Questions and answers on a minibinder for thioredoxin

The target is thioredoxin from Tritrichomonadida, and the sequence shown may be one domain of it.

Target sequence: MSHPENVLVLPANTQPAAFKDLVQAEAGLVLVDFFATWCPPCQRLVAEIPNLAGEYPKVKFIKVNVEENEAVASQFNVSSIPHVSFLKAGDGQPQVLETIVGFNLAKIKQTLQSLS

Starting binder, a minibinder of 74 residues: DADEILAAFSEEMIAELRETLRAEREDPEEGEGQFLFMLYRFIEEEEGREILRVYDDAAEKLRLFNAVRERLLA

This is the structural model for those sequences.
Amino acid sequence: MSHPENVLVLPANTQPAAFKDLVQAEAGLVLVDFFATWCPPCQRLVAEIPNLAGEYPKVKFIKVNVEENEAVASQFNVSSIPHVSFLKAGDGQPQVLETIVGFNLAKIKQTLQSLS
Amino acid sequence: DADEILAAFSEEMIAELRETLRAEREDPEEGEGQFLFMLYRFIEEEEGREILRVYDDAAEKLRLFNAVRERLLA
Repeated sequence: MSHPENVLVLPANTQPAAFKDLVQAEAGLVLVDFFATWCPPCQRLVAEIPNLAGEYPKVKFIKVNVEENEAVASQFNVSSIPHVSFLKAGDGQPQVLETIVGFNLAKIKQTLQSLS
Repeated sequence: DADEILAAFSEEMIAELRETLRAEREDPEEGEGQFLFMLYRFIEEEEGREILRVYDDAAEKLRLFNAVRERLLA
């Protein structure tokens, strides 16, 4: 297995409605990492995701490239990257539980522990 | 180039970018990505994707963004 089962790279041009359905299908916590390949702090966080996914196997990690998925990024009001959203399935649409902006691994780990 | 990009920006856009650079100096963990993403969004709004198509890979785009940063700090 060369890729953690609980990590997904969102396909390019995923529609906001399809993204919503993807999150609504998850039983547990979903962590969404909005990133760009030219963003150094984003790449530092992306490098940590495999370890986090191993520590939190019941959490779904979704990586969203903002250049490839501008509509989804806009839906979440992304104004800085990395932008980390903690979601769960809600009544009709995903519920946003927490948002962390910037590379803050300690806060991300604390939030994962609290919400998972 | 960096000069052409900056010439397209309003005084308000320039001030916002400079503010993110000041904020970055105070809190690098939260600020670095703010400048880069704001600049990316401003380029898309003012220049369209044509400028970014010239810089086809991440390293080239980052070099352009850093050149803009250097101009704003000068």

No laboratory binding data stand behind anything below; structures and effects alike are computed predictions.

Take the substitution Y40Q first. Y40 sits in helix 3 of the binder, where it packs against the target's W38 and E67 and hydrogen-bonds to the target's E70. Would the Y40Q variant be predicted to outcompete the working design, which at this point is the starting binder?

No, plausibly it would lose, and by a large predicted margin, so Y40 stays. With Q40 the model no longer settles on a trustworthy placement of the binder, so there are no new contacts to read. A likely reason is that glutamine, polar and without a ring, is a poor partner for the aromatic face of W38.

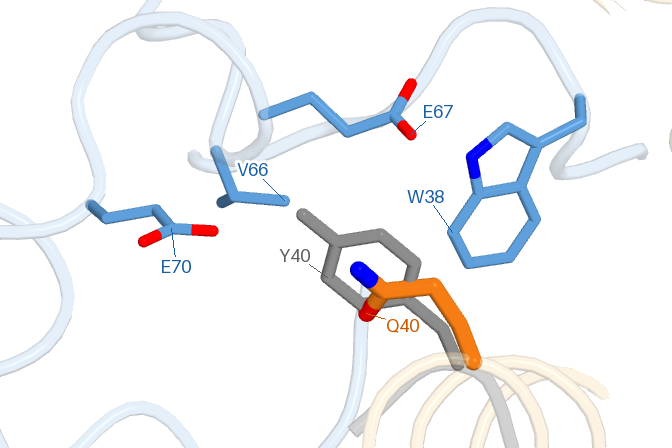
Close-up of Y40Q, with the old side chain in gray, the new one in orange and the target's W38, V66, E67 and E70 in blue. The close-ups each come from a single predicted structure, whose polar contacts are dashed; only those that persist from model to model count as bonds in the text.

Now consider E29D, at the start of helix 3. In the working design E29 meets the target through a hydrogen bond between its backbone and that of F103, with no side-chain contact of note. If E29D were the only difference from the working design, would predicted binding remain the same?

No, it would be expected to increase, by a plain step, and D29 is carried forward. The backbone pairing with F103 remains, while D29 also forms a salt bridge with the target's R44 and rests against F103. Opposite charges attract, so the added salt bridge probably contributes to the predicted gain.

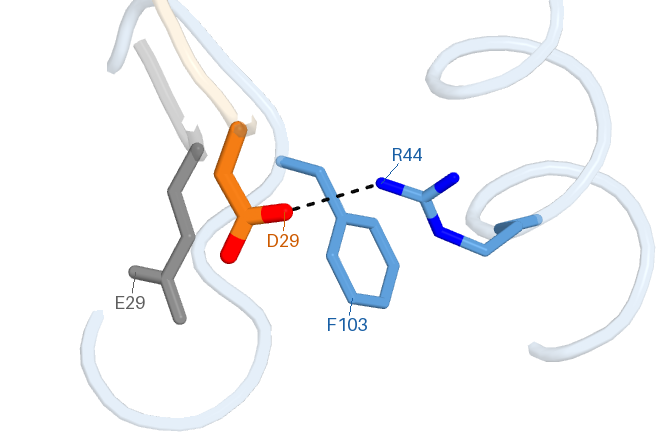
Close-up of E29D beside the target's R44 and F103.

What does F65L do to the predicted binding of the binder? F65 lies in helix 5, and its ring packs against the target's W38.

It impairs predicted binding, plainly though not drastically, and F65 is kept. L65 still packs against W38, so the list of contacts alone doesn't show the loss. The likely difference is in the quality of the contact: leucine is greasy enough, but it is smaller than phenylalanine and has no aromatic ring to set against the tryptophan.

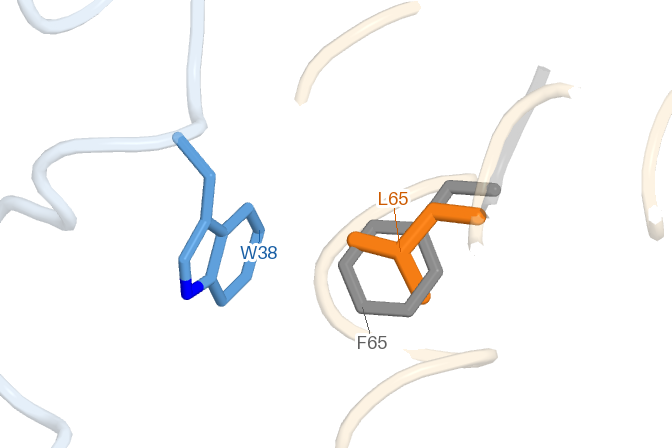
Close-up of F65L beside the target's W38.

The next trial makes two changes in helix 3, D29E + F37Y. D29 has the salt bridge with R44 and the contacts with F103 described above. F37 is buried among the target's V66, V78, S79, S80 and I81. Would the D29E + F37Y variant be predicted to outcompete the working design?

Plausibly not; the two look evenly matched, and the working design keeps D29 and F37. E29 holds the salt bridge with R44 but loses both contacts with F103, while Y37 touches the same five target residues as F37 did. One substitution may be offsetting the other, but with both made together this trial can't show it.

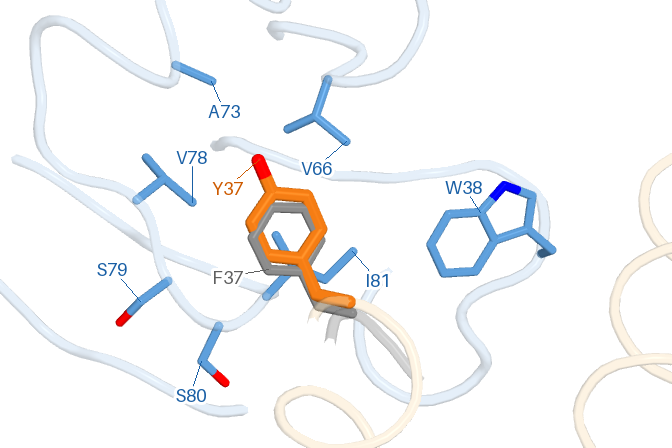
Close-up of F37Y among the target's W38, V66, A73, V78, S79, S80 and I81.

Suppose instead that helix 5 changes at two places, K61R + F65L. K61 packs on W38 and forms a salt bridge with the target's E67; F65 packs on W38. If K61R + F65L were the only difference from the working design, would predicted binding remain the same?

No, it would be expected to decrease, and by a large amount, so neither change is kept. On paper every contact survives: R61 still packs on W38 and pairs with E67, and L65 still touches W38. F65L alone, tried on this same working design, gave a smaller predicted loss, which suggests that K61R adds harm of its own. The contacts don't say why, since arginine carries the same positive charge as lysine.

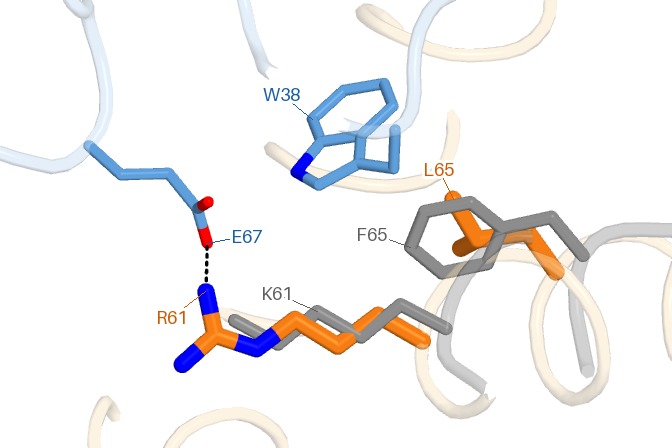
Close-up of K61R + F65L beside the target's W38 and E67.

What does L36Y do to the predicted binding of the binder? L36 is in helix 3, and its side chain packs on W38.

It impairs predicted binding severely, and L36 stays. Y36 actually touches more, reaching both W38 and P40. Its neighbors pay for that: A58 no longer packs on W38, and D29 gives up its salt bridge with R44, which the binder's E32 takes over. Tyrosine is much bulkier than leucine, so it probably forces the surrounding contacts to shift.

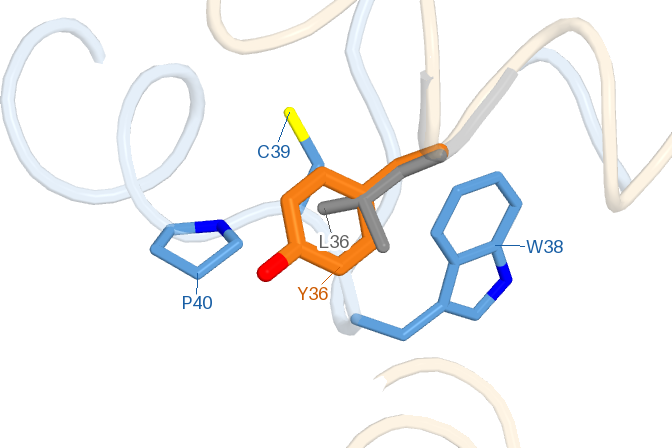
Close-up of L36Y beside the target's W38, C39 and P40.

Consider next E30Q, in helix 3 beside D29. E30 packs lightly against the target's G102 and makes no polar contact. Would the E30Q variant be predicted to outcompete the working design?

Yes, plausibly it would, by a plain margin, and Q30 joins D29 in the working design. The side chain of Q30 now hydrogen-bonds to the backbone of the target's V101. Glutamine is nearly the same size as glutamate but uncharged, and the new hydrogen bond is a reasonable candidate for the predicted gain.

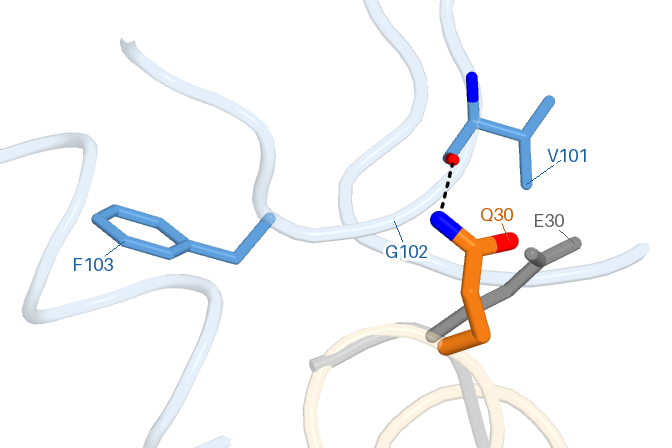
Close-up of E30Q beside the target's V101, G102 and F103.

F37Y returns in a new pairing, E24A + F37Y. E24 is in helix 2 and has no steady contact with the target; F37 still sits among V66, V78, S79, S80 and I81. If E24A + F37Y were the only difference from the working design, would predicted binding remain the same?

No, it would be expected to increase, again by a plain step, and both A24 and Y37 are carried forward. Yet the contacts hardly move: A24 touches nothing on the target, and Y37 keeps the five neighbors that F37 had. Tyrosine's hydroxyl may suit a pocket that contains two serines, but the credit can't be divided between the two substitutions.

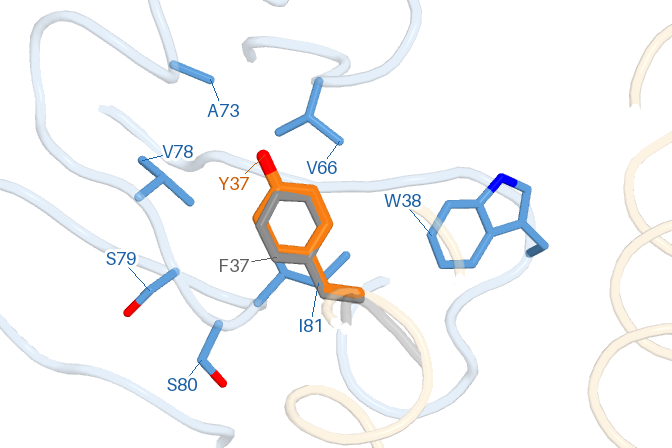
Close-up of F37Y among the target's W38, V66, A73, V78, S79, S80 and I81.

What does F35Y do to the predicted binding of the binder? F35 is in helix 3, but it has no steady contact with the target.

It leaves predicted binding about unchanged, and the working design keeps F35. Y35 doesn't reach the target either, although the neighboring L36 picks up a contact with the target's C39. A residue that lies off the interface has little direct say in binding, which fits the flat result.

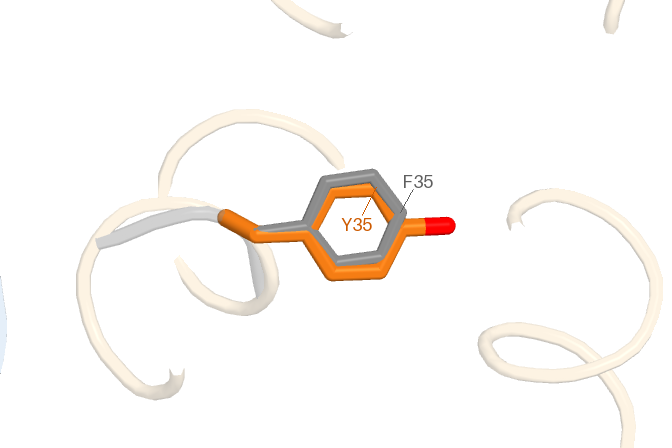
Close-up of F35Y, where no target residue is close enough to be drawn.

A similar case is L21A, in helix 2, where L21 also makes no steady contact with the target. Would the L21A variant be predicted to outcompete the working design?

Plausibly not; they look evenly matched, and L21 remains. A21 makes no target contact, and none of the binder's other contacts is reported to change. Trimming a large greasy side chain to a small one appears to be tolerated here, probably because the position isn't part of the interface.

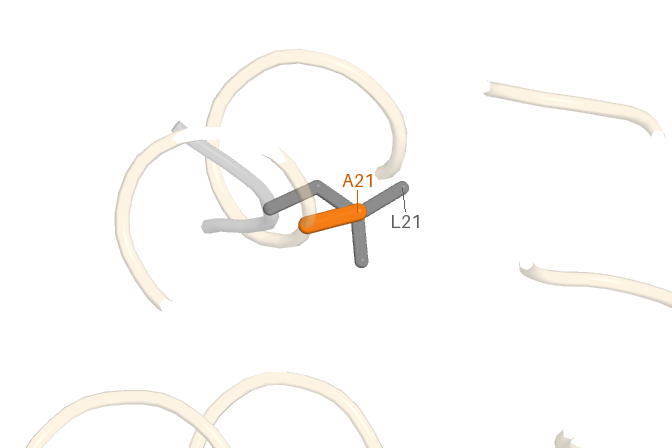
Close-up of L21A, where no target residue is close enough to be drawn.

Now E44D, toward the end of helix 3. E44 sits near the target's E70, an awkward pairing because both are negatively charged. If E44D were the only difference from the working design, would predicted binding remain the same?

No, it would be expected to decrease, by a plain amount, so E44 is kept. D44 is still a negative charge close to E70, so the substitution does nothing to relieve the repulsion. Why the shorter acid should do worse than the longer one isn't visible in the contacts.

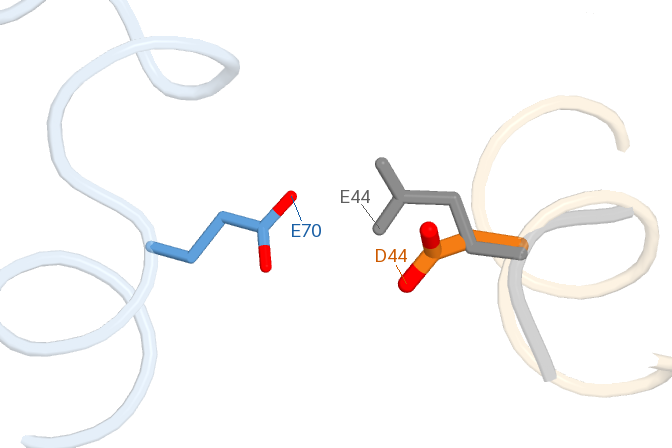
Close-up of E44D beside the target's E70.

What does Y40F do to the predicted binding of the binder? As before, Y40 packs on W38 and E67 and hydrogen-bonds to E70; this substitution removes only the hydroxyl group.

It leaves predicted binding about unchanged, and the working design keeps Y40. F40 packs on W38 and E67 just as tyrosine did, but the hydrogen bond to E70 is gone. The inference is that the large aromatic ring matters more at this position than the hydrogen bond does.

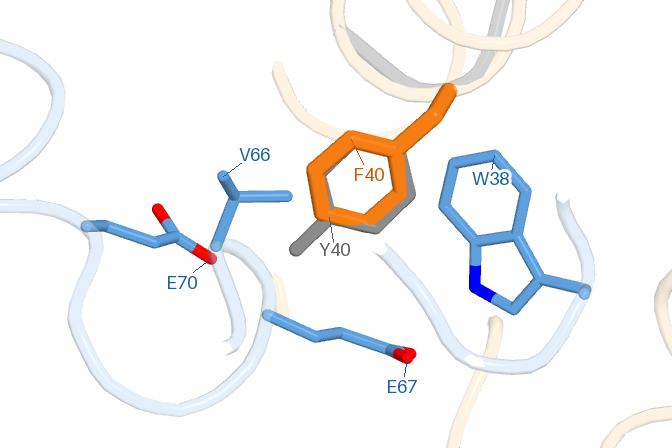
Close-up of Y40F beside the target's W38, V66, E67 and E70.

G33K places a long, charged side chain where helix 3 has none. G33 lies close to the target's C39, P41, S80 and I81, making only slight contact with each. Would the G33K variant be predicted to outcompete the working design?

No, plausibly it would lose, and by a large margin, so G33 stays. The model finds no placement of the K33 variant that it trusts, which leaves no contacts to compare. Glycine is the smallest residue, and a lysine at such a close approach probably has no room.

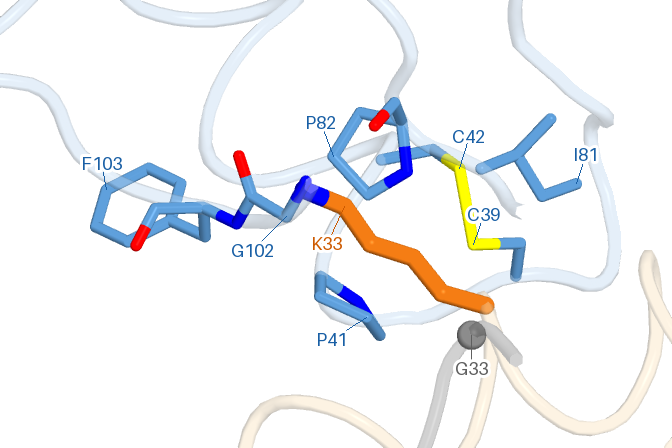
Close-up of G33K, with the variant laid onto the earlier design's pose, near the target's C39, P41, C42, I81, P82, G102 and F103.

Two helix 5 positions change together in A58V + F65Y. A58 packs on the target's T37 and W38, and F65 packs on W38. If A58V + F65Y were the only difference from the working design, would predicted binding remain the same?

No, it would be expected to decrease, by a plain amount, and A58 and F65 both stay. V58 and Y65 keep the contacts of the residues they replace, but the binder's L62, in the same helix, no longer packs on P40. The added bulk may have nudged the helix, though the pair doesn't reveal which substitution is responsible.

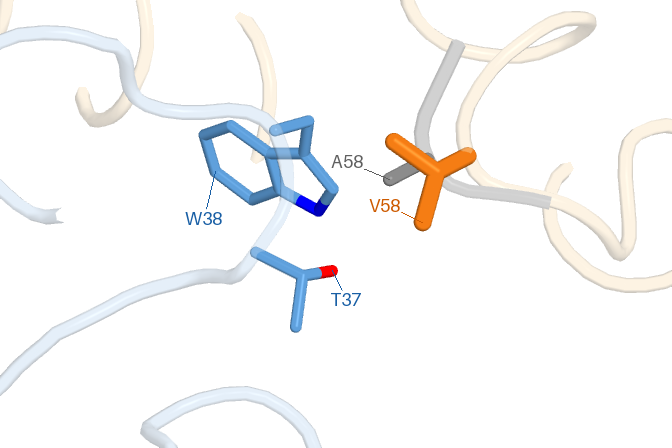
Close-up of A58V beside the target's T37 and W38.

F65L can be asked about again, because the working design now also carries Q30, A24 and Y37. F65 still packs on W38. What does F65L do to predicted binding in this setting?

It impairs it, plainly, as it did before, and F65 is retained. L65 packs on W38, and elsewhere the binder's R53 gains a salt bridge with E70, yet that extra contact doesn't rescue the prediction. The same inference holds: W38 seems better served by an aromatic ring than by leucine.

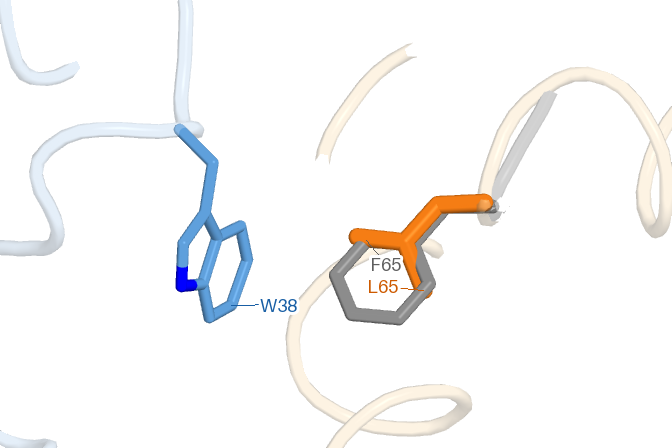
Close-up of F65L, made on the later working design, beside the target's W38.

Next comes Q30N + R41Q, both in helix 3. The side chain of Q30 hydrogen-bonds to the backbone of V101, while R41 only grazes V78. Would the Q30N + R41Q variant be predicted to outcompete the working design?

No, plausibly it would lose, and heavily, so Q30 and R41 stay. N30 hydrogen-bonds to S80 instead and packs on V101, and Q41 grazes V78 much as arginine did. The striking change is next door, where D29 loses its salt bridge with R44 and all its contact with F103. Asparagine's shorter side chain may draw this end of the helix into a different position, but R41Q can't be ruled out as a contributor.

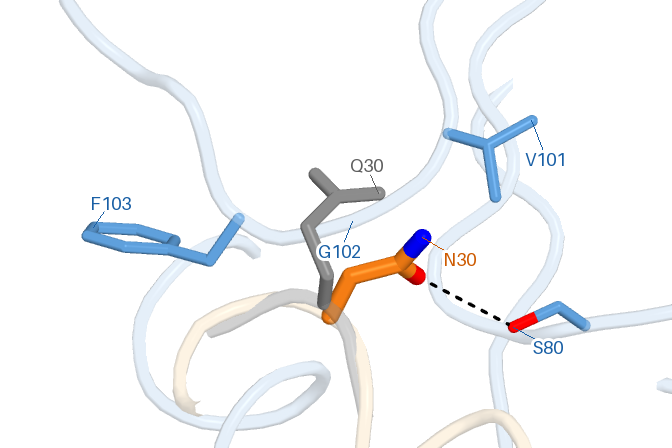
Close-up of Q30N beside the target's S80, V101, G102 and F103.

Y40H puts a third alternative at position 40, where Y40 packs on W38 and E67 and hydrogen-bonds to E70. If Y40H were the only difference from the working design, would predicted binding remain the same?

No, it would be expected to decrease, by a large amount, and Y40 is kept. H40 still packs on W38 and E67 but loses the hydrogen bond to E70. That loss alone is a weak explanation, because phenylalanine lacks the bond too and does about as well as tyrosine. More likely, histidine's ring is too small and too polar for this spot.

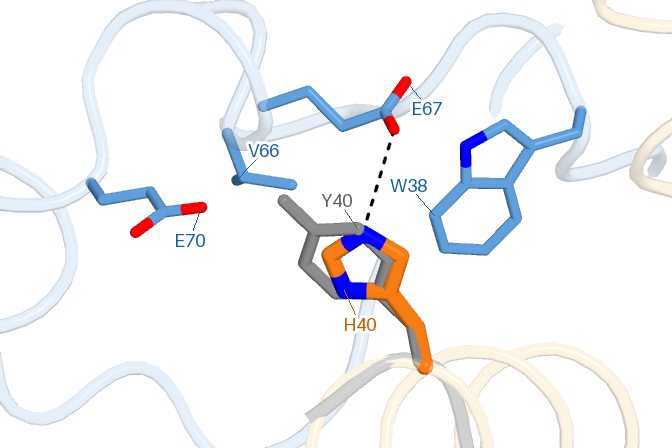
Close-up of Y40H beside the target's W38, V66, E67 and E70.

Which design is best overall? It is the working design as it now stands, the starting binder with E24A + E29D + E30Q + F37Y. It is predicted to be far better than the start, and its modelled interface is a confident one.

Final binder sequence: DADEILAAFSEEMIAELRETLRAAREDPDQGEGQFLYMLYRFIEEEEGREILRVYDDAAEKLRLFNAVRERLLA

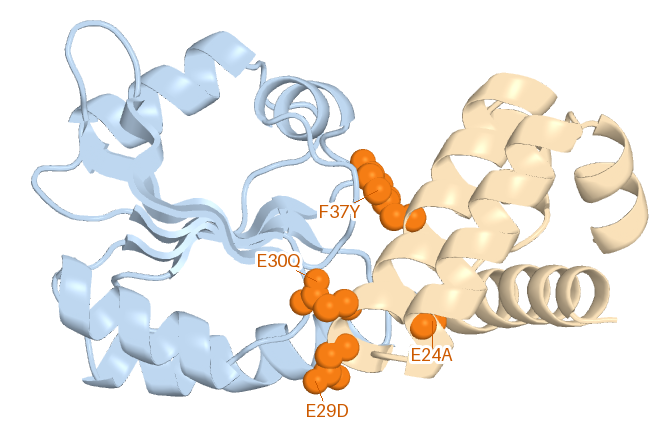
The whole final complex, with the target in pale blue, the binder in pale orange and the side chains that differ from the start as orange spheres.

What, then, does this target want from a binder? The predictions favor a greasy, partly aromatic surface around the target's W38, supplied by L36, Y40, A58 and F65. Position 40 needs a large ring, tyrosine or phenylalanine; glutamine and histidine both fare badly. Position 65 favors phenylalanine over leucine, and tyrosine has been seen there only alongside A58V, in a variant that lost. Position 36 favors leucine over the bulkier tyrosine. Position 37 takes either phenylalanine or tyrosine among V66, V78, S79, S80 and I81, with a possible edge for tyrosine that was never tested alone.

Charge matters at the rim. The target's R44 calls for an acid, and aspartate at position 29 serves it while also touching F103. The target's E67 and E70 call for positive charge, which K61 and R49 provide; lysine looks preferable to arginine at 61, though that rests on a paired trial. E44 sits uneasily near E70, but aspartate is no remedy, and no neutral or positive residue was tried there. At position 30, glutamine is favored over glutamate for its hydrogen bond to V101, and probably over asparagine.

What the predictions advise against is bulk where the fit is close, most clearly at G33, and polar replacements for the ring at position 40. They also warn that keeping a contact isn't the same as keeping its value, since several losing variants touch the same target residues as the side chains they replaced.